# Nanobody substitutions against phenylacetic acid degradation protein

Target, phenylacetic acid degradation protein from Comamonadaceae: MLDTPTPPGPGWKVRSLTGFIEHAGPLWARREDGGWAYGFAVAPQHLNPAGSAHGGALMTLMDHALSAIAWEACERSPCVTLQMDSHFVSPVRPGQFVEARAEVVERTGSLVFMRGELRTSESLVLTASALMKTLK

Starting nanobody, numbered sequentially along its chain: QVQLVESGGGVVQPGRSLRLSCAASGFTFTIKPMGWYRQAPGKQRELVASINSGGYDTNYADSVKGRFTISRDNSKNTMYLQMNSLKPEDTAVYYCATRKSMFRSNDMYWGQGTQVTVSS

Structure prediction before any mutation:
């Protein structure tokens, strides 16, 4: 029997989402003033052969946060990602918790300009910029 | 320059209502989540209510749920706090605030505050 995962800190809860995130997660979420943060507890299935979190796993977490925050900012209208650029800054080791946050930089018509970050308690892991498009 | 200017505070008896306003300028109001915070003498500043940029996702401190309503009018760059059934423990300076960045929770633009006093 699987135990309920231990929260990484106050306010964090596992999100039950279908699809790819079932394999890439579990996804953690926490409400923060004016928004949401997301996270992964890095486990063996997330690792590259060198024993650090796989860049694709980190990009999956970042994409989720960018998409969720854009969706909220667009009155929960569907949005699609047109572009996401990432810079990998620091590795992440098993047992670390990676937090993802995103913000809207500007909206112009149907375009939403976004920035995002991944962090552990110790370091900046990844920075991102993205362009989202709202679907009418 | 970012400016947040609160108004609508005052002295009222318990059980009465007040409506606070926050006029915002110097940034793109429509993309920023906003919040009301309060600070009573000798206490730490605490979140009262928050609202997302679109105005439909709100969050409240437990002590004010059911009595306070946060809202915003993006056409007027203004956020509001409707405070009903006021209690003496609601006495505080109320601040309008927005985060400079969603990446750092303590990095805020603050208004100067408006005093709310609830006493018989």
């Amino acid at each position: 029997m699987l135990d309920t995962p231990t929260p990484p800190g106050p306010g964090w809860k596992v999100r039950s989402l279908t699809g790819f995130i079932e394999h890439a997660g579990p996804l953690w979420a926490r409400r923060e003033d004016g928004g949401w943060a997301y996270g992964f507890a890095v486990a063996p299935q997330h690792l590259n052969p060198a024993g650090s979190a796989h860049g694709g796993a980190l990009m999956t977490l970042m994409d989720h946060a960018l998409s969720a925050i854009a969706w909220e900012a667009c009155e929960r209208s569907p949005c699609v990602t047109l572009q996401m650029d990432s810079h990998f800054v620091s590795p992440v080791r098993p047992g670390q918790f990676v937090e993802a946050r995103a913000e809207v930089v500007e909206r112009t018509g149907s375009l939403v300009f976004m920035r995002g970050e991944l962090r552990t308690s110790e370091s900046l892991v990844l920075t991102a910029s993205a362009l989202m498009k709202t679907l009418k | 320059q970012v400016q947040l200017v609160e108004s609508g505070g005052g002295v009222v008896q318990p059980g009465r209502s007040l409506r606070l306003s926050c006029a915002a300028s110097g940034f793109t109001f429509t993309i920023k989540p906003m919040g009301w915070y309060r600070q009573a003498p000798g206490k730490q500043r605490e979140l009262v209510a928050s609202i997302n940029s679109g105005g439909y996702d709100t969050n409240y401190a437990d002590s004010v749920k059911g009595r306070f309503t946060i809202s915003r009018d993006n056409s007027k760059n203004t956020m509001y706090l409707q405070m009903n059934s006021l209690k003496p423990e609601d006495t505080a300076v109320y601040y309008c605030a927005t985060r400079k960045s969603m990446f750092r929770s303590n990095d805020m633009y603050w208004g100067q505050g408006t005093q709310v006093t609830v006493s018989s």

All structures and outcomes here come from comparing computed models of the complex, and none is measured.

## P33M

Problem: Does P33M make this nanobody a weaker binder?

Solution: Yes, it is predicted to be weaker. In CDR1, P33 rests against target G34, whereas the mutant finds no reliable placement. Methionine may be too long for so close an approach. The starting nanobody remains the parent sequence.

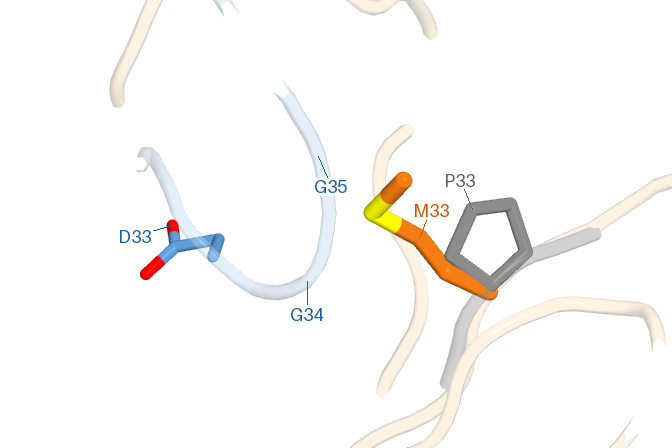
P33M beside target D33, G34 and G35, with the old side chain gray, the new one orange and target residues blue. Each close-up shows one of several predicted models, with close polar atoms joined by dashes; the text follows the consensus of the predictions, so the two can differ.

## N52R+N59P

Problem: Would N52R+N59P be considered affinity-maturing?

Solution: No, it erodes predicted affinity and is dropped. In CDR2, N52 grazes target E72 and N59 leans on target R31. The mutant's binding position is uncertain, so contacts cannot explain the loss, though arginine's bulk or proline's rigidity could contribute.

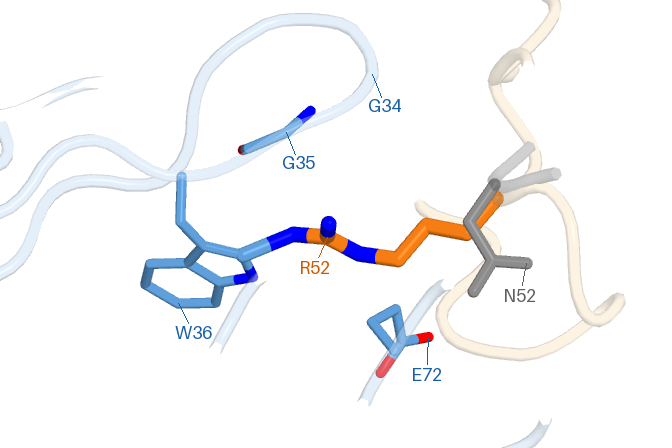
N52R near target G34, W36 and E72.

## S53F+T58W

Problem: What's the binding outcome of S53F+T58W?

Solution: No meaningful shift is predicted. S53 only brushes target A73, while F53 lies against target I69, E72 and A73. Binder position 58 goes from skimming target R31 to hydrogen-bonding it through the backbone. Losses may offset these gains: binder T28 loses its hydrogen bond to target E106, and binder Y56 its packing against target E72. The parent sequence stays.

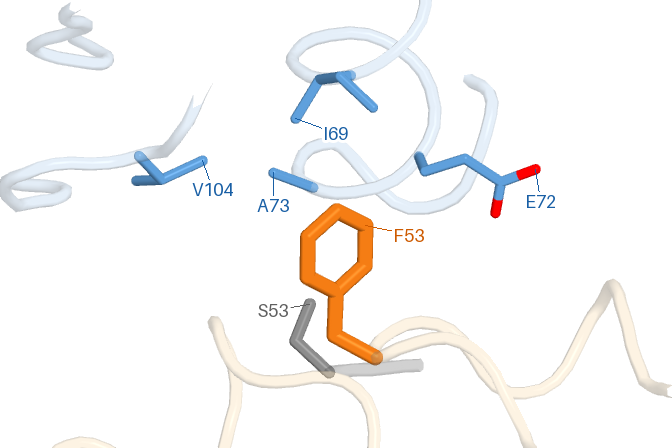
S53F with target I69, E72 and A73.

## S105L+M108Y

Problem: Is S105L+M108Y affinity-enhancing, affinity-reducing or neutral?

Solution: Affinity-enhancing, as modelled. Neither original CDR3 residue holds a steady contact. Now Y108 hydrogen-bonds to target D33 and L105 lightly meets target R30, E32 and R101, although binder T28 loses its bond to target E106. Tyrosine's hydroxyl suits a carboxylate, but neither substitution can be credited alone. Both enter the parent sequence.

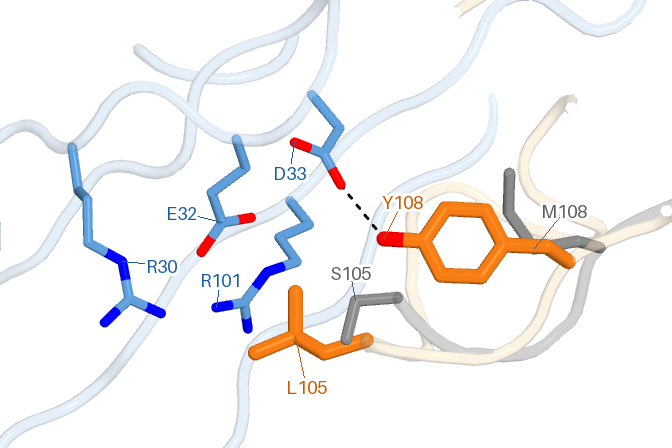
S105L+M108Y with target R30, E32, D33 and R101.

## K32Y+Y56R

Problem: Is K32Y+Y56R harmful or helpful to the complex?

Solution: Harmful, by prediction, so it is set aside. K32 has no lasting contact, and Y32 only just reaches target E103. R56 keeps tyrosine's contact with target E75, bonds to its backbone and lies against target R76. However, hydrogen bonds from binder S50 to target G34 and binder M102 to target E103 disappear, perhaps outweighing the gains.

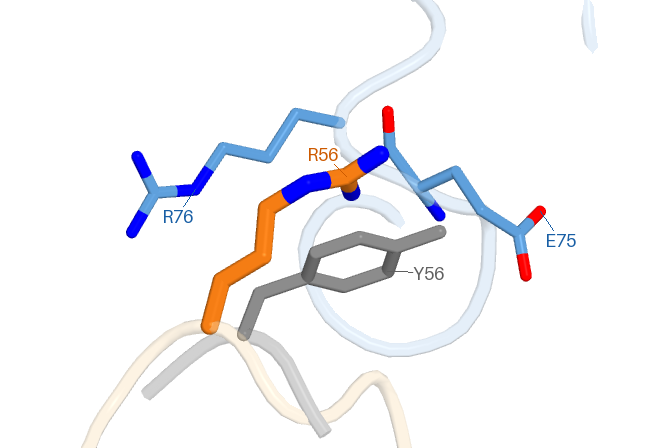
Y56R beside target E75 and R76.

## S50K+F103N

Problem: Might S50K+F103N make the nanobody a weaker binder?

Solution: Yes, predicted binding is far weaker. S50 touches target D33 and hydrogen-bonds to the backbone of target G34. F103, in CDR3, covers a strand patch of target R101, A102, E103, R115, G116 and E117. With both replaced, no dependable complex emerges, and this mutant alone cannot divide the blame. Neither substitution is kept.

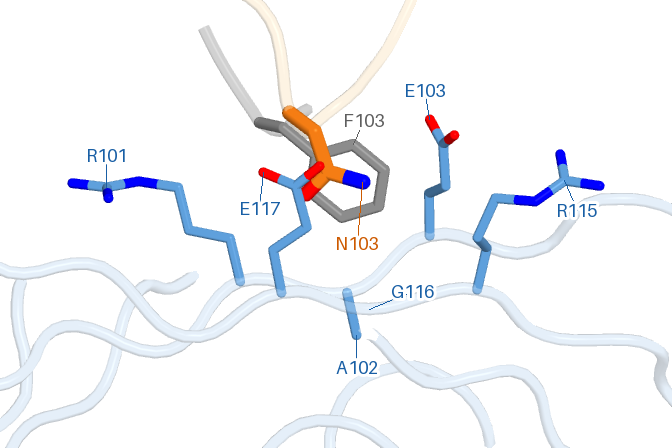
F103N with target R101 to E103 and R115 to E117.

## F103W

Problem: Would F103W count as an affinity-maturing substitution?

Solution: No, it sharply erodes computed affinity. Phenylalanine spans the target's strand patch, but the tryptophan mutant cannot be placed with certainty. Being aromatic is apparently insufficient, and the larger ring may not fit. F103 stays.

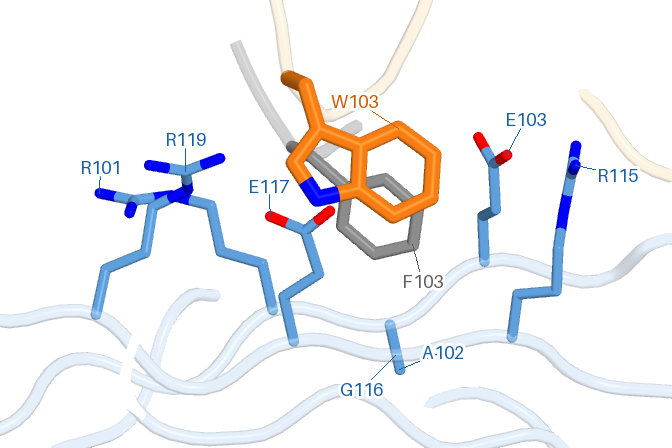
F103W with target R101 to E103, R115 to E117 and R119.

## F103N

Problem: What's the binding outcome of F103N alone?

Solution: A predicted reduction, leaving the parent sequence unchanged. N103 hydrogen-bonds to the backbone of target A102 but packs only against target E117. A small polar group seems a poor exchange for the ring's broad coverage. The loss is milder than with S50K+F103N, suggesting that S50K adds harm in that pair.

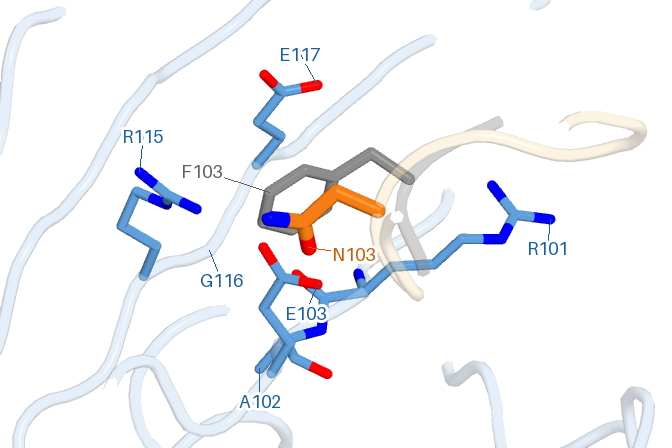
F103N among target residues including A102 and E117.

## T30R

Problem: How would you classify T30R: affinity-enhancing, affinity-reducing or neutral?

Solution: Affinity-enhancing in the prediction. T30 in CDR1 has no stable partner, whereas the arginine forms a salt bridge with target E106 and a hydrogen bond to the backbone of target R107. Its reach and positive charge probably explain the gain, despite binder S50 losing its bond to target G34. T30R joins the parent sequence.

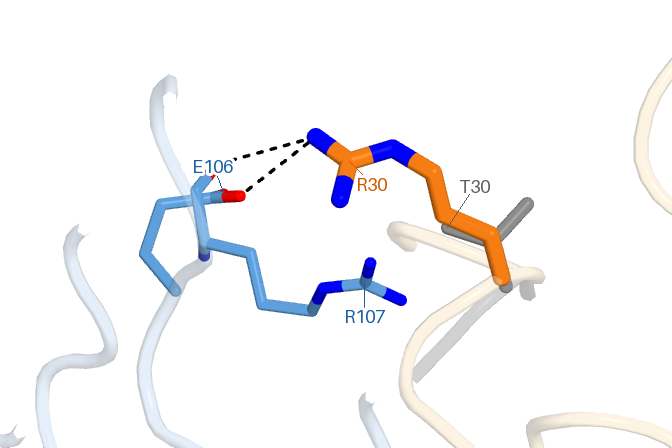
T30R beside target E106 and R107.

## R99Y+F103E

Problem: Does R99Y+F103E harm or help the complex?

Solution: It is predicted to do great harm and is discarded. Binder R99 contacts target D33, near the like-charged target R101, while F103 covers the strand patch. The mutant has no convincing docked arrangement. Glutamate may be repelled by target E103 and E117, but the share of R99Y is unknown.

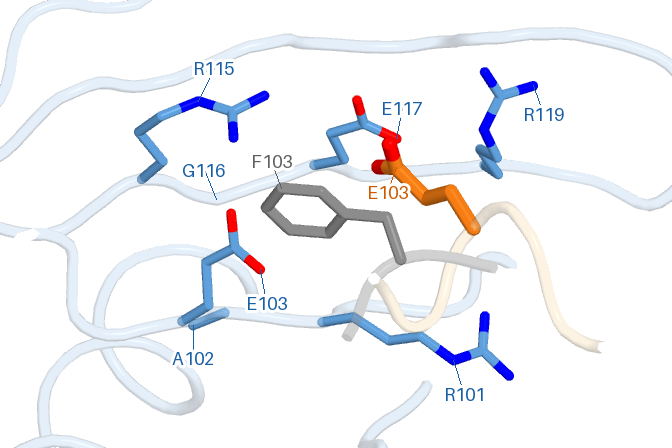
F103E, laid onto the parent sequence's pose, with target R101, E103, R115 and E117.

## N52G+Y108K

Problem: Could you tell whether N52G+Y108K weakens binding?

Solution: Not weaker; far stronger, in fact, as predicted. G52 gives up asparagine's hydrogen bond to target E72, but the backbones of binder G54, G55 and Y56 all gain bonds to that residue. Glycine may let CDR2 settle around the glutamate. Meanwhile, K108 replaces tyrosine's hydrogen bond to target D33 with a salt bridge. Either substitution could drive the gain, and both are carried forward.

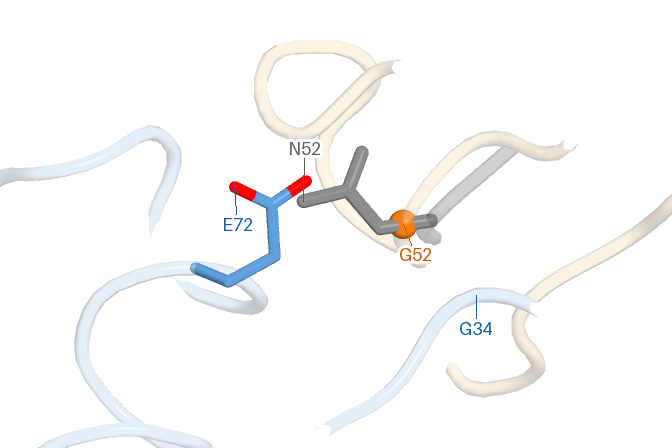
N52G near target G34 and E72.

## N59R

Problem: Would N59R be considered affinity-maturing?

Solution: No, modelled affinity falls, so N59 stays. R59 preserves the contact with target R31 and adds a salt bridge to target D33. Yet binder R99 loses its bond to the backbone of target E32 and sits near the positive target R101. The new bridge may cost more in rearrangement than it returns.

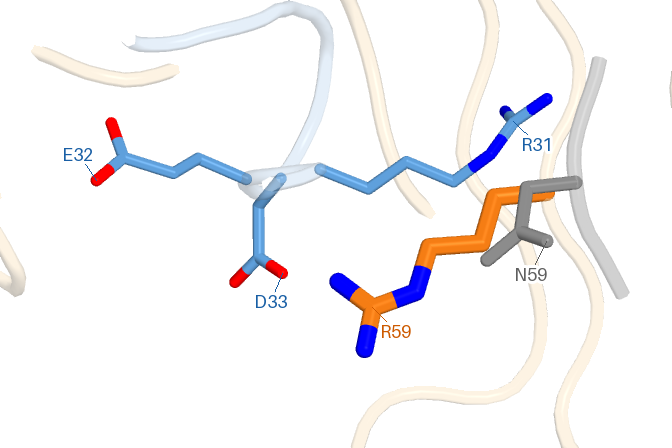
N59R with target R31, E32 and D33.

## N59Q+F103K

Problem: What happens to binding with N59Q+F103K?

Solution: A reduction is predicted, and the pair is dropped. Q59 still leans on target R31, but K103 retains only target E117 from phenylalanine's patch. The salt bridge between binder D57 and target R31 also goes. Lost ring packing would fit the other mutants at binder position 103, though N59Q may contribute.

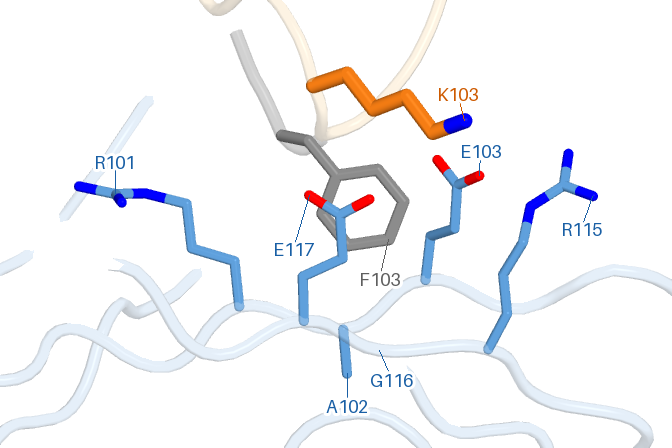
F103K with target R101 to E103 and R115 to E117.

## D57N+L105D

Problem: Is D57N+L105D best classed as affinity-enhancing, affinity-reducing or neutral?

Solution: Affinity-reducing, as computed. N57 keeps its contacts with target E72 and bonds to target R76, but loses aspartate's salt bridge to target R31 and hydrogen bond to target W36. D105 abandons leucine's packing against target E32 and D33, possibly through charge repulsion. Binder K108 also loses its bridge to target D33, while binder R99 gains one. The parent sequence stands.

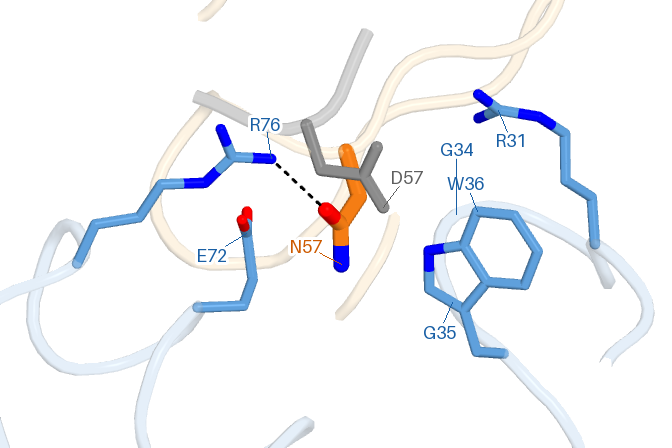
D57N with target R31, W36, E72 and R76.

## I31A+L105N

Problem: Is I31A+L105N harmful or helpful?

Solution: Neither; it is predicted to be roughly neutral and is not adopted. Like isoleucine, A31 rests on target V104, while N105 loses leucine's contacts with target E32 and D33. Both binder positions seem tolerant, although a new salt bridge from binder R99 to target E32 may be compensating.

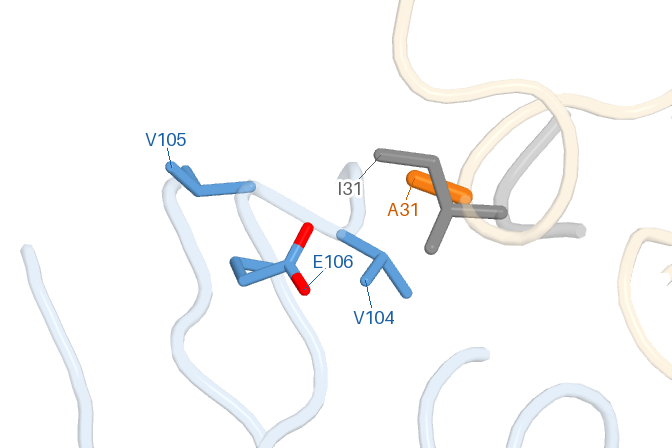
I31A beside target V104, V105 and E106.

## What the predictions favor

The best design carries T30R+N52G+S105L+M108K and ranks far above the start in predicted binding: QVQLVESGGGVVQPGRSLRLSCAASGFTFRIKPMGWYRQAPGKQRELVASIGSGGYDTNYADSVKGRFTISRDNSKNTMYLQMNSLKPEDTAVYYCATRKSMFRLNDKYWGQGTQVTVSS

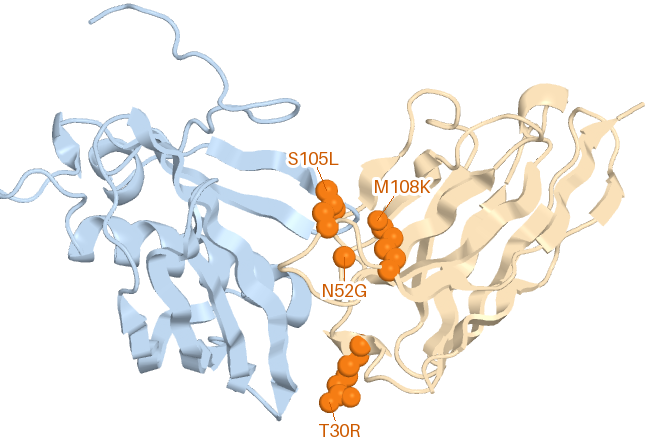
The whole final complex, with the target pale blue, the binder pale orange and side chains differing from the start as orange spheres.

The predictions favor phenylalanine at binder position 103, spread across the target's strands. Every mutant replacing it, whether with a larger ring, a polar group or a charge, fares worse.

They also favor well-placed opposite charges: binder R30 with target E106, binder K108 with target D33, and binder D57 with target R31. Glycine at 52 accompanies a CDR2 backbone that grips target E72. Of these four positions, only 30 is tested alone.

Elsewhere on the binder, they prefer compact P33, S50 and N59, while 31 and 105 appear more forgiving. They argue against longer side chains at those compact positions, acidic residues facing the target's acids, and extra salt bridges that unsettle neighboring contacts.